Swapping side chains on a minibinder against YbeY

The binder covers a mixed surface on the endoribonuclease YbeY from Gammaproteobacteria. Strands carrying charged and polar side chains run through it, with a helix on one side and a loop rich in proline and other nonpolar residues on the other. The 64-residue minibinder lays two helices across this surface.

Target sequence: MEVQRAVAGPALHPPLSDERLRAWALAALAGRRRRAELTLRLVDEPEMVRLNAAFRGRQGPTNVLAFPFEPGLPPGVPMDPPLLGDVVLCLPVALREAWALGRAPHFHLAHLVVHGVLHLLGHDHHEEAEARRMEAAEAQVLQGLGFPHPYGGGAEEQAGAEAGEEAGAGRPAGRGGEARGGSA

Starting binder: MTQREALVIVYEKKTKKLKAKRKELKDAGVDEKSPEYTNTANEVIIAELKLDINSPHVRRVRAQ

Predicted complex (target, then binder):
Amino acid sequence: MEVQRAVAGPALHPPLSDERLRAWALAALAGRRRRAELTLRLVDEPEMVRLNAAFRGRQGPTNVLAFPFEPGLPPGVPMDPPLLGDVVLCLPVALREAWALGRAPHFHLAHLVVHGVLHLLGHDHHEEAEARRMEAAEAQVLQGLGFPHPYGGGAEEQAGAEAGEEAGAGRPAGRGGEARGGSA
Amino acid sequence: MTQREALVIVYEKKTKKLKAKRKELKDAGVDEKSPEYTNTANEVIIAELKLDINSPHVRRVRAQ
């Protein structure tokens, strides 16, 4: 897994290191895919505005996009390790969301990374049943990393999370069913 | 050849083909607001992202 930084972010404590970002993405793969190559790209708001318009046909930025790898390599080029695709995270949008939610920046960023990787694995949230399965997977991964449940620990929080959770409910672009191949 | 190198070759070819198609549409007088033109222009943007992701000089991060 590769990390690309196309944006300078604020100093966070602990630092938002490549090692930390890789650990979050690997946690999402654990038990789901043994071997995969992917890129996590951190971008600024102008770059995300361009990508969101081109990929989703929507104006303005979003927090994360997932670009699944589409088969298209010439015959004879090995797919080892398997290519999963690319997760593109808008750091300024993600940090503003964390502040607006009163959420620790590392918790919110980890949630978005995990969300993007699960989309590359074919998870989706277009239907309520799919959304609940994806949210359960996100919660499992994040709690295994030592973060709180992203959709709350109480009945009120769970209901609110389905209706308005920033990381899953209607803000993140790059849904599985809307996660088009980045090469398209 | 590595997977990364193969992807650069693939996306260089794809970008070149898509840019040529966009130019052909413009030279033929196709409305730049039409779906035919805008779909091609959007495909150029995504192909360029994939090329940048796989290019060695993109990997030189602006880390301090």
């Amino acid at each position: 897994m590769e990390v690309q930084r196309a944006v300078a972010g604020p100093a966070l404590h602990p630092p938002l290191s490549d090692e930390r970002l890789r650990a979050w993405a690997l946690a999402a793969l654990a038990g789901r895919r043994r071997r995969a190559e992917l890129t996590l790209r951190l971008v600024d708001e102008p770059e995300m505005v361009r990508l969101n318009a081109a990929f989703r046909g929507r104006q303005g930025p979003t927090n994360v996009l997932a670009f699944p790898f589409e088969p298209g390599l010439p015959p004879g080029v090995p797919m080892d390790p398997p290519l999963l695709g690319d997760v593109v995270l808008c750091l300024p949008v993600a940090l503003r969301e964390a502040w607006a939610l009163g959420r620790a920046p590392h918790f919110h960023l980890a949630h978005l990374v995990v969300h993007g990787v699960l989309h590359l694995l074919g998870h989706d949230h277009h239907e309520e049943a799919e959304a609940r399965r994806m949210e359960a997977a996100e919660a499992q991964v994040l709690q295994g990393l030592g973060f709180p449940h992203p959709y709350g620990g109480g009945a009120e929080e769970q209901a609110g999370a389905e209706a308005g959770e920033e990381a899953g409910a209607g803000r993140p672009a790059g849904r599985g069913g809307e996660a088009r191949g980045g090469s398209a | 050849m590595t997977q990364r190198e193969a992807l650069v070759i693939v996306y260089e070819k794809k970008t070149k083909k898509l840019k040529a198609k966009r130019k052909e549409l413009k030279d033929a007088g196709v409305d730049e607001k039409s779906p035919e033109y805008t779909n091609t222009a959007n495909e150029v943007i995504i192909a360029e992202l994939k090329l940048d992701i796989n290019s060695p000089h993109v990997r030189r991060v602006r880390a301090q």

At the start, binder helix 1 lies mainly along the target's loop, from F69 to L83, while helix 2 runs from the target's helix, near A54, onto the strands around R41 and D86. Every structure and outcome here is computed, so statements about binding are predictions with no affinity measurement behind them. Each variant is made from the best design so far, called the template, and compared with it. All swaps are in the binder.

1. I53E is predicted to bind far worse, and the starting design remains the template. In helix 2, I53 rests against the target's T39, R41 and D86, and its backbone hydrogen-bonds to the target's Q4. The variant cannot be placed on the target with confidence, so its contacts are unknown. A glutamate might seem a good partner for the arginine, but it probably replaces useful nonpolar bulk with a partly buried charge close to the target's negative D86.

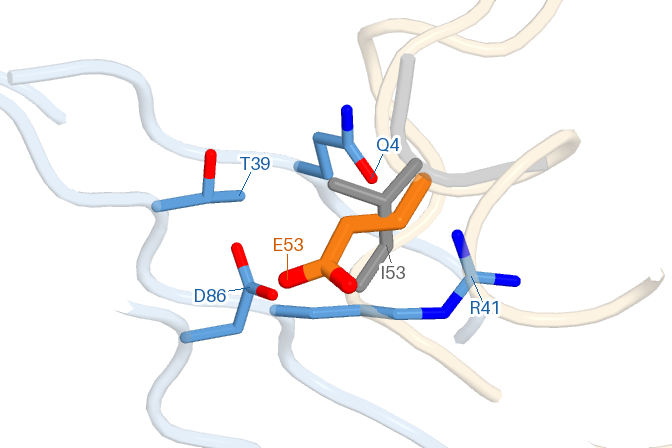
I53E laid onto the earlier design's pose, with the old side chain in gray, the new one in orange and the target's Q4, T39, R41 and D86 in blue. Here and below, any dashes link polar atoms that lie close in one sampled model; the text follows the consensus of the predictions, so the two can differ.

2. K14N+K50H comes out far behind in the prediction and is dropped. Position 14, in helix 1, has no lasting contact with the target in either form. K50, in helix 2, makes a salt bridge to the target's D86, whereas the shorter, mostly neutral histidine only grazes D86 and F67. Losing that charge pair is a plausible cause, though the two swaps are not separated and some of helix 1's hydrogen bonds also change.

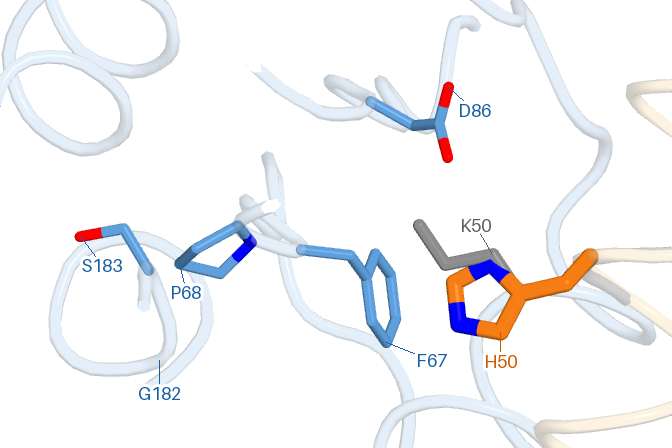
K50H, shown with target residues including F67, P68 and D86.

3. D52E leaves predicted affinity about the same, so the template stands. D52, in helix 2, hardly reaches the target's R41, and the extra methylene of glutamate lets it form a salt bridge there. Elsewhere, binder V10 meets the target's P74, while binder Q3 loses touch with the target's M79. A new salt bridge need not pay, perhaps because both charges are already well served by water.

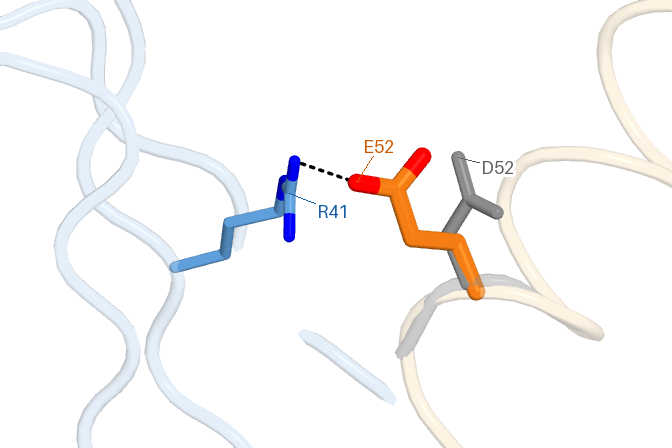
D52E beside the target's R41.

4. I45K+V58Q scores below the template and is set aside. Both positions lie in helix 2. The lysine still touches the target's A54, as I45 does, while the glutamine gives up V58's faint contact with the target's Q4. A charged, flexible lysine may be a poorer cover for an alanine methyl group than isoleucine, but the contacts change little and neither swap can be singled out.

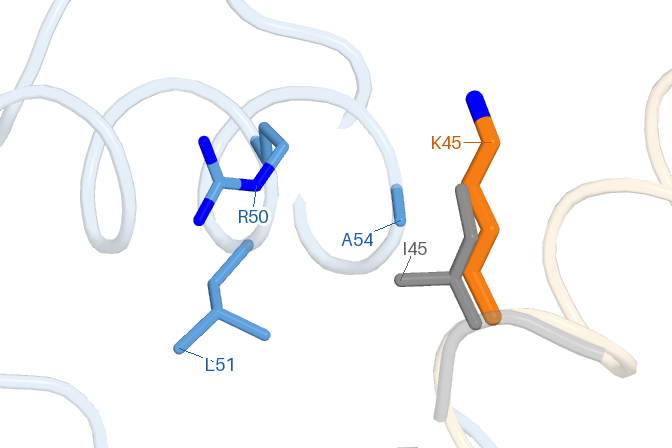
I45K near the target's R50, L51 and A54.

5. H57Y+V61L is predicted to bind better and becomes the template. Toward the end of helix 2, H57 makes no consistent contact, but the longer tyrosine lies against the target's E2 and hydrogen-bonds to both E2 and T39. L61 loses the marginal contact that V61 has with the target's V3. Meanwhile, binder R4 gives up its own hydrogen bond to the target's T39, and binder Q3 trades a bond to the backbone of the target's P78 for one to D80. The tyrosine's reach onto the strands is the more visible explanation, although leucine also suits a helix better than valine, and the gain belongs to the pair.

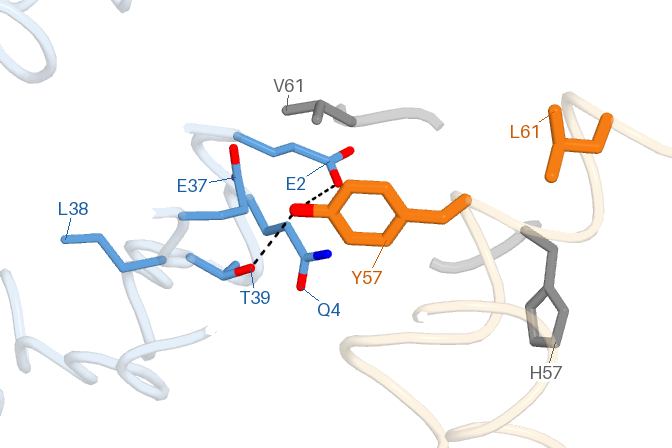
H57Y+V61L, with the old binder laid onto the new pose, near the target's E2, Q4, E37, L38 and T39.

6. With L49M, predicted affinity falls steeply, and the template keeps its leucine. Both side chains sit in helix 2 against the target's L51 and F67, so the direct contacts do not explain the fall. Nearby, binder Y57 loses its hydrogen bond to the target's T39 as binder R4 regains one. Branched leucine may fit this nonpolar patch more snugly than flexible methionine, a reminder that a conservative swap can be costly.

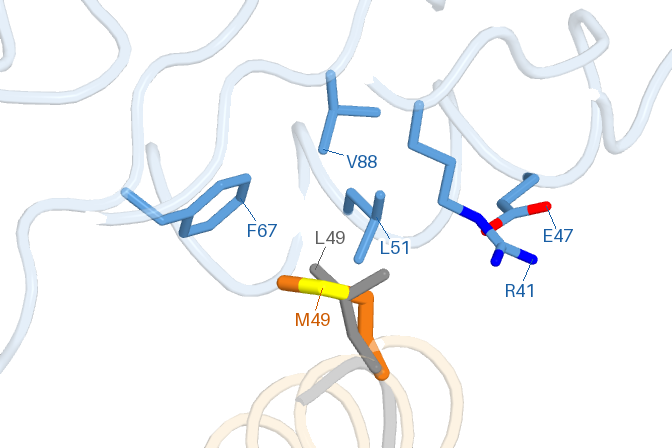
L49M among the target's R41, E47, L51, F67 and V88.

7. D52E, now on the template carrying Y57 and L61, comes out level in the prediction and is not kept. The aspartate only brushes the target's Q4 and R41. The glutamate leans on R41 and forms a salt bridge with it, but also approaches the target's like-charged E47. Attraction and repulsion may offset each other here, or the position may simply contribute little.

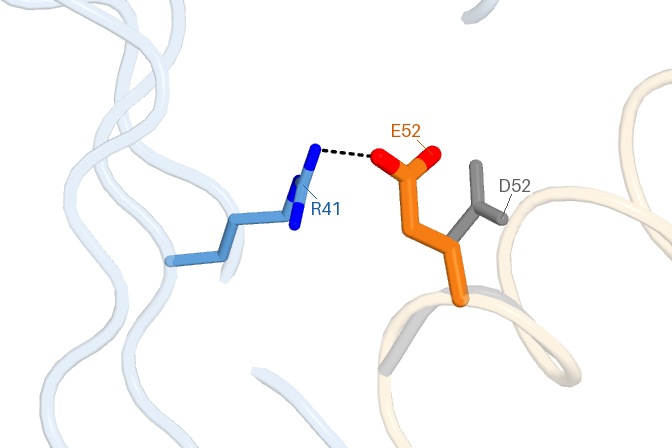
D52E and the target's R41.

8. Q3W scores far below the template and is discarded. Near the start of helix 1, Q3 nestles among the target's P78, M79, D80 and L83, hydrogen-bonding to the backbone of D80 and P81. Tryptophan keeps the bond to D80, still touches M79 and L83, and reaches the target's E37, but it loses the P81 bond and the contact with P78. Despite its nonpolar side chains, this loop seems to need a slim amide that can satisfy its backbone, a job a bulky indole does only in part.

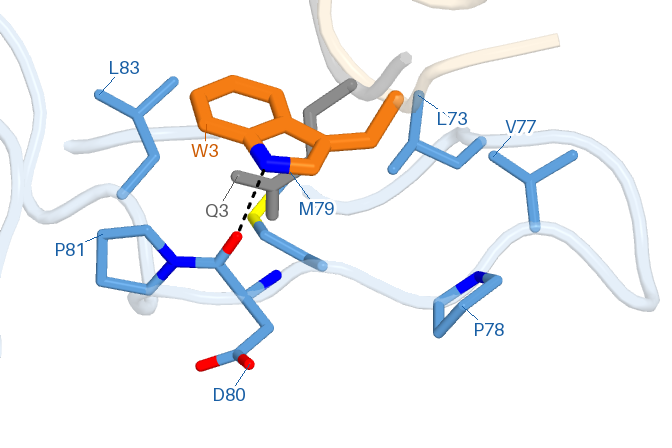
Q3W against the target's loop, including P78, M79, D80, P81 and L83.

9. For A6Y+K14Y the prediction is much worse binding, and neither swap is carried forward. A6, in helix 1, fits against the target's P74 and V77. Tyrosine leaves V77, lies against the target's L73 and P74, and hydrogen-bonds to the backbone of G72. Its neighbors change too: binder L7 loses the target's L73, and binder Q3 rearranges its hydrogen bonds to the loop. The large ring may disturb a close fit that alanine allows. Position 14 again stays clear of the target, but an effect through the binder's own fold cannot be excluded.

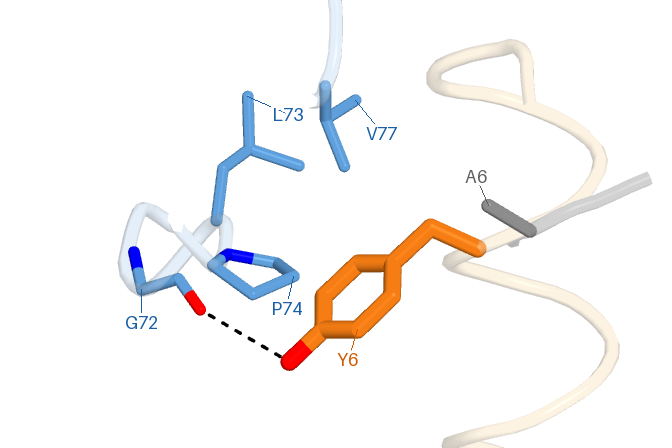
A6Y with the target's G72, L73, P74 and V77.

10. L7K lowers predicted affinity sharply, leaving the template as it is. L7, in helix 1, sits in a hydrophobic cluster formed by the target's F69, L73 and L83. Lysine's carbon chain still touches F69 and L83, but L73 is lost, and binder Q3 lets go of the target's D80. The likely cost is placing a charge, with no salt bridge to compensate, where leucine buries nonpolar surface.

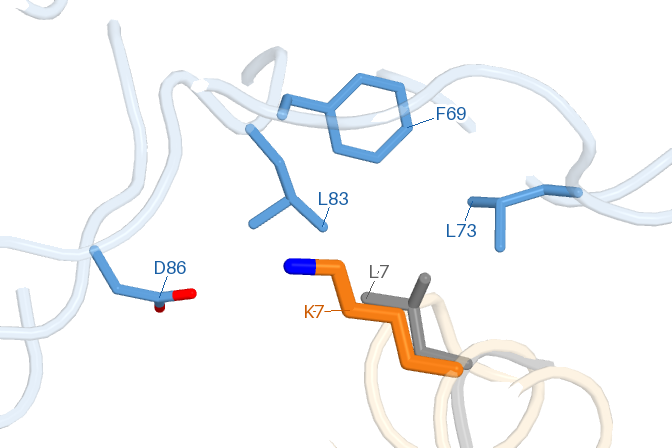
L7K among the target's F69, L73, L83 and D86.

11. P56V comes out ahead in the prediction and joins Y57 and L61 in the new template. P56, in helix 2, only skims the target's E2 and Q4, whereas valine settles against Q4. Around it, binder R60 gains a hydrogen bond to the backbone of the target's V3, and binder D52 forms a salt bridge with the target's R41. Binder R4 again replaces Y57 as the partner of the target's T39, so that tyrosine bond appears dispensable. Proline lacks the backbone NH that a helix uses for hydrogen bonding, and removing it may help this stretch lie along the target's strand.

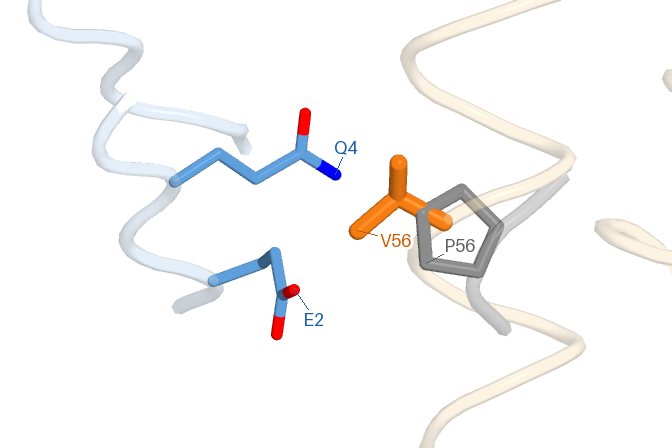
P56V next to the target's E2 and Q4.

12. D52E on the template with V56 makes no real difference to predicted binding and is left out. This time the aspartate holds the salt bridge to the target's R41, and the glutamate makes only glancing contact. Binder L49 also loses its contact with R41. Since neither gaining nor losing this bridge moves the outcome, it probably carries little of the interface.

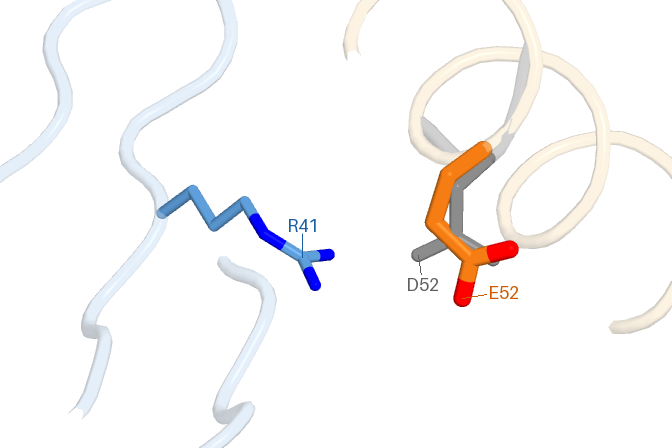
D52E alongside the target's R41.

13. N42R+I46R is predicted to bind worse and is not adopted. In helix 2, N42 touches the target's A54, and I46 covers A54 and F55. The arginine at 42 keeps A54, hydrogen-bonds to its backbone and reaches F55. The one at 46 keeps F55 and forms a salt bridge with the target's E70, but leaves A54. The added polar contacts may not repay the loss of isoleucine's compact packing, and two arginines a helical turn apart may repel each other. Their separate effects are unknown.

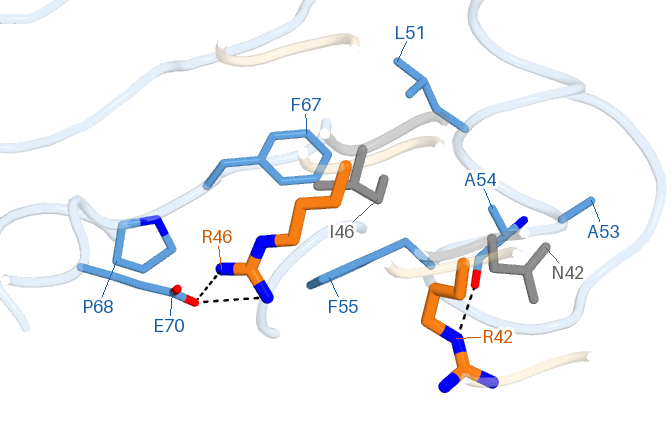
N42R+I46R, with target residues including A54, F55 and E70.

14. E32K+D52E scores about even with the template, which is retained. Position 32 lies in a binder loop and stays away from the target with either charge. E52 again gives up the aspartate's salt bridge, only brushing the target's Q4 and R41. The result fits the view that a distant loop charge and the length of the acid at 52 both matter little.

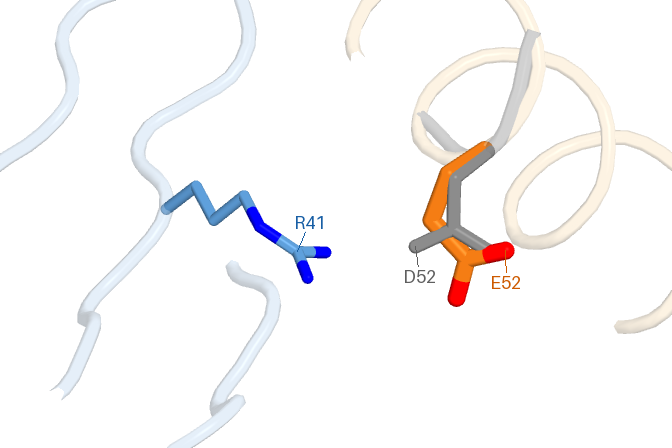
D52E, shown with the target's R41.

15. With N42F+K50Y, predicted affinity falls, and the template is unchanged. Phenylalanine at 42 extends the asparagine's contact with the target's A54 to A53. Tyrosine at 50 keeps the lysine's contact with the target's F67 but cannot make its salt bridge to D86. Both variants that replace K50 lose this bridge and fall behind, which suggests that it matters, although each carries a second swap.

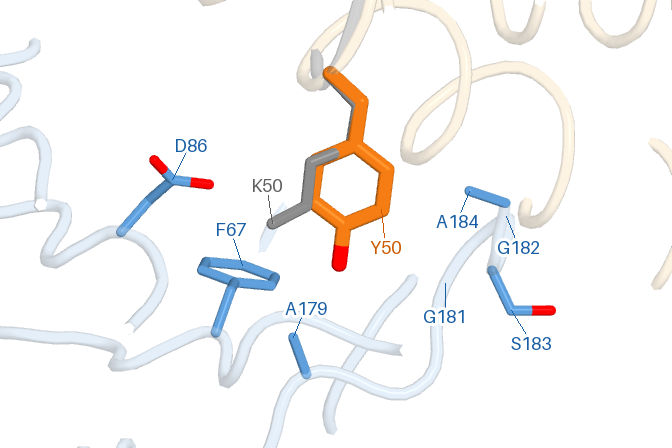
K50Y, with target residues including F67 and D86.

The best design overall is the template from variant 11, carrying P56V+H57Y+V61L. It is predicted to bind far better than the starting design, and its interface is modelled with confidence.

Final binder: MTQREALVIVYEKKTKKLKAKRKELKDAGVDEKSPEYTNTANEVIIAELKLDINSVYVRRLRAQ

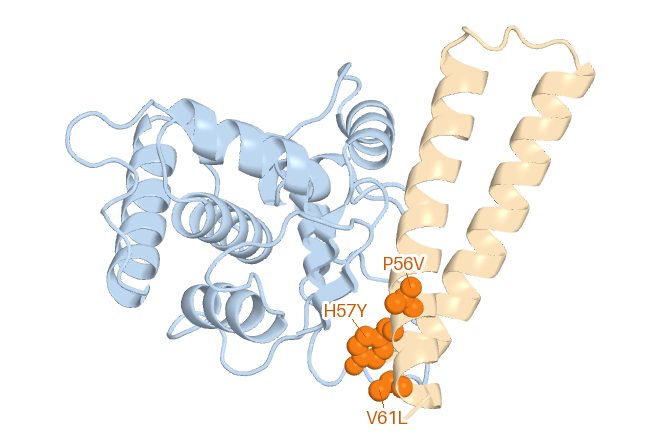
The whole final complex, with the target in pale blue, the binder in pale orange and the side chains that differ from the start as orange spheres.

Against this target, the predictions favor keeping a closely fitted core. In helix 1, that means glutamine at 3 to hydrogen-bond with the target's loop backbone, leucine at 7 against the target's F69 and L73, and probably a small residue at 6. In helix 2, it means leucine at 49 against the target's L51 and F67, and isoleucine at 53 over the target's T39, R41 and D86. Paired swaps suggest, less firmly, keeping isoleucines at 45 and 46 against the target's helix and lysine at 50 for the target's D86.

The predicted gains come at the end of helix 2, beside the target's strand from E2 to Q4: valine in place of proline at 56, and tyrosine at 57 together with leucine at 61. Aspartate and glutamate serve equally at 52. The predictions argue against charges at 7 and 53, methionine at 49 and bulky rings at 3 and probably 6, and against giving up a snug nonpolar fit merely to add a hydrogen bond or salt bridge.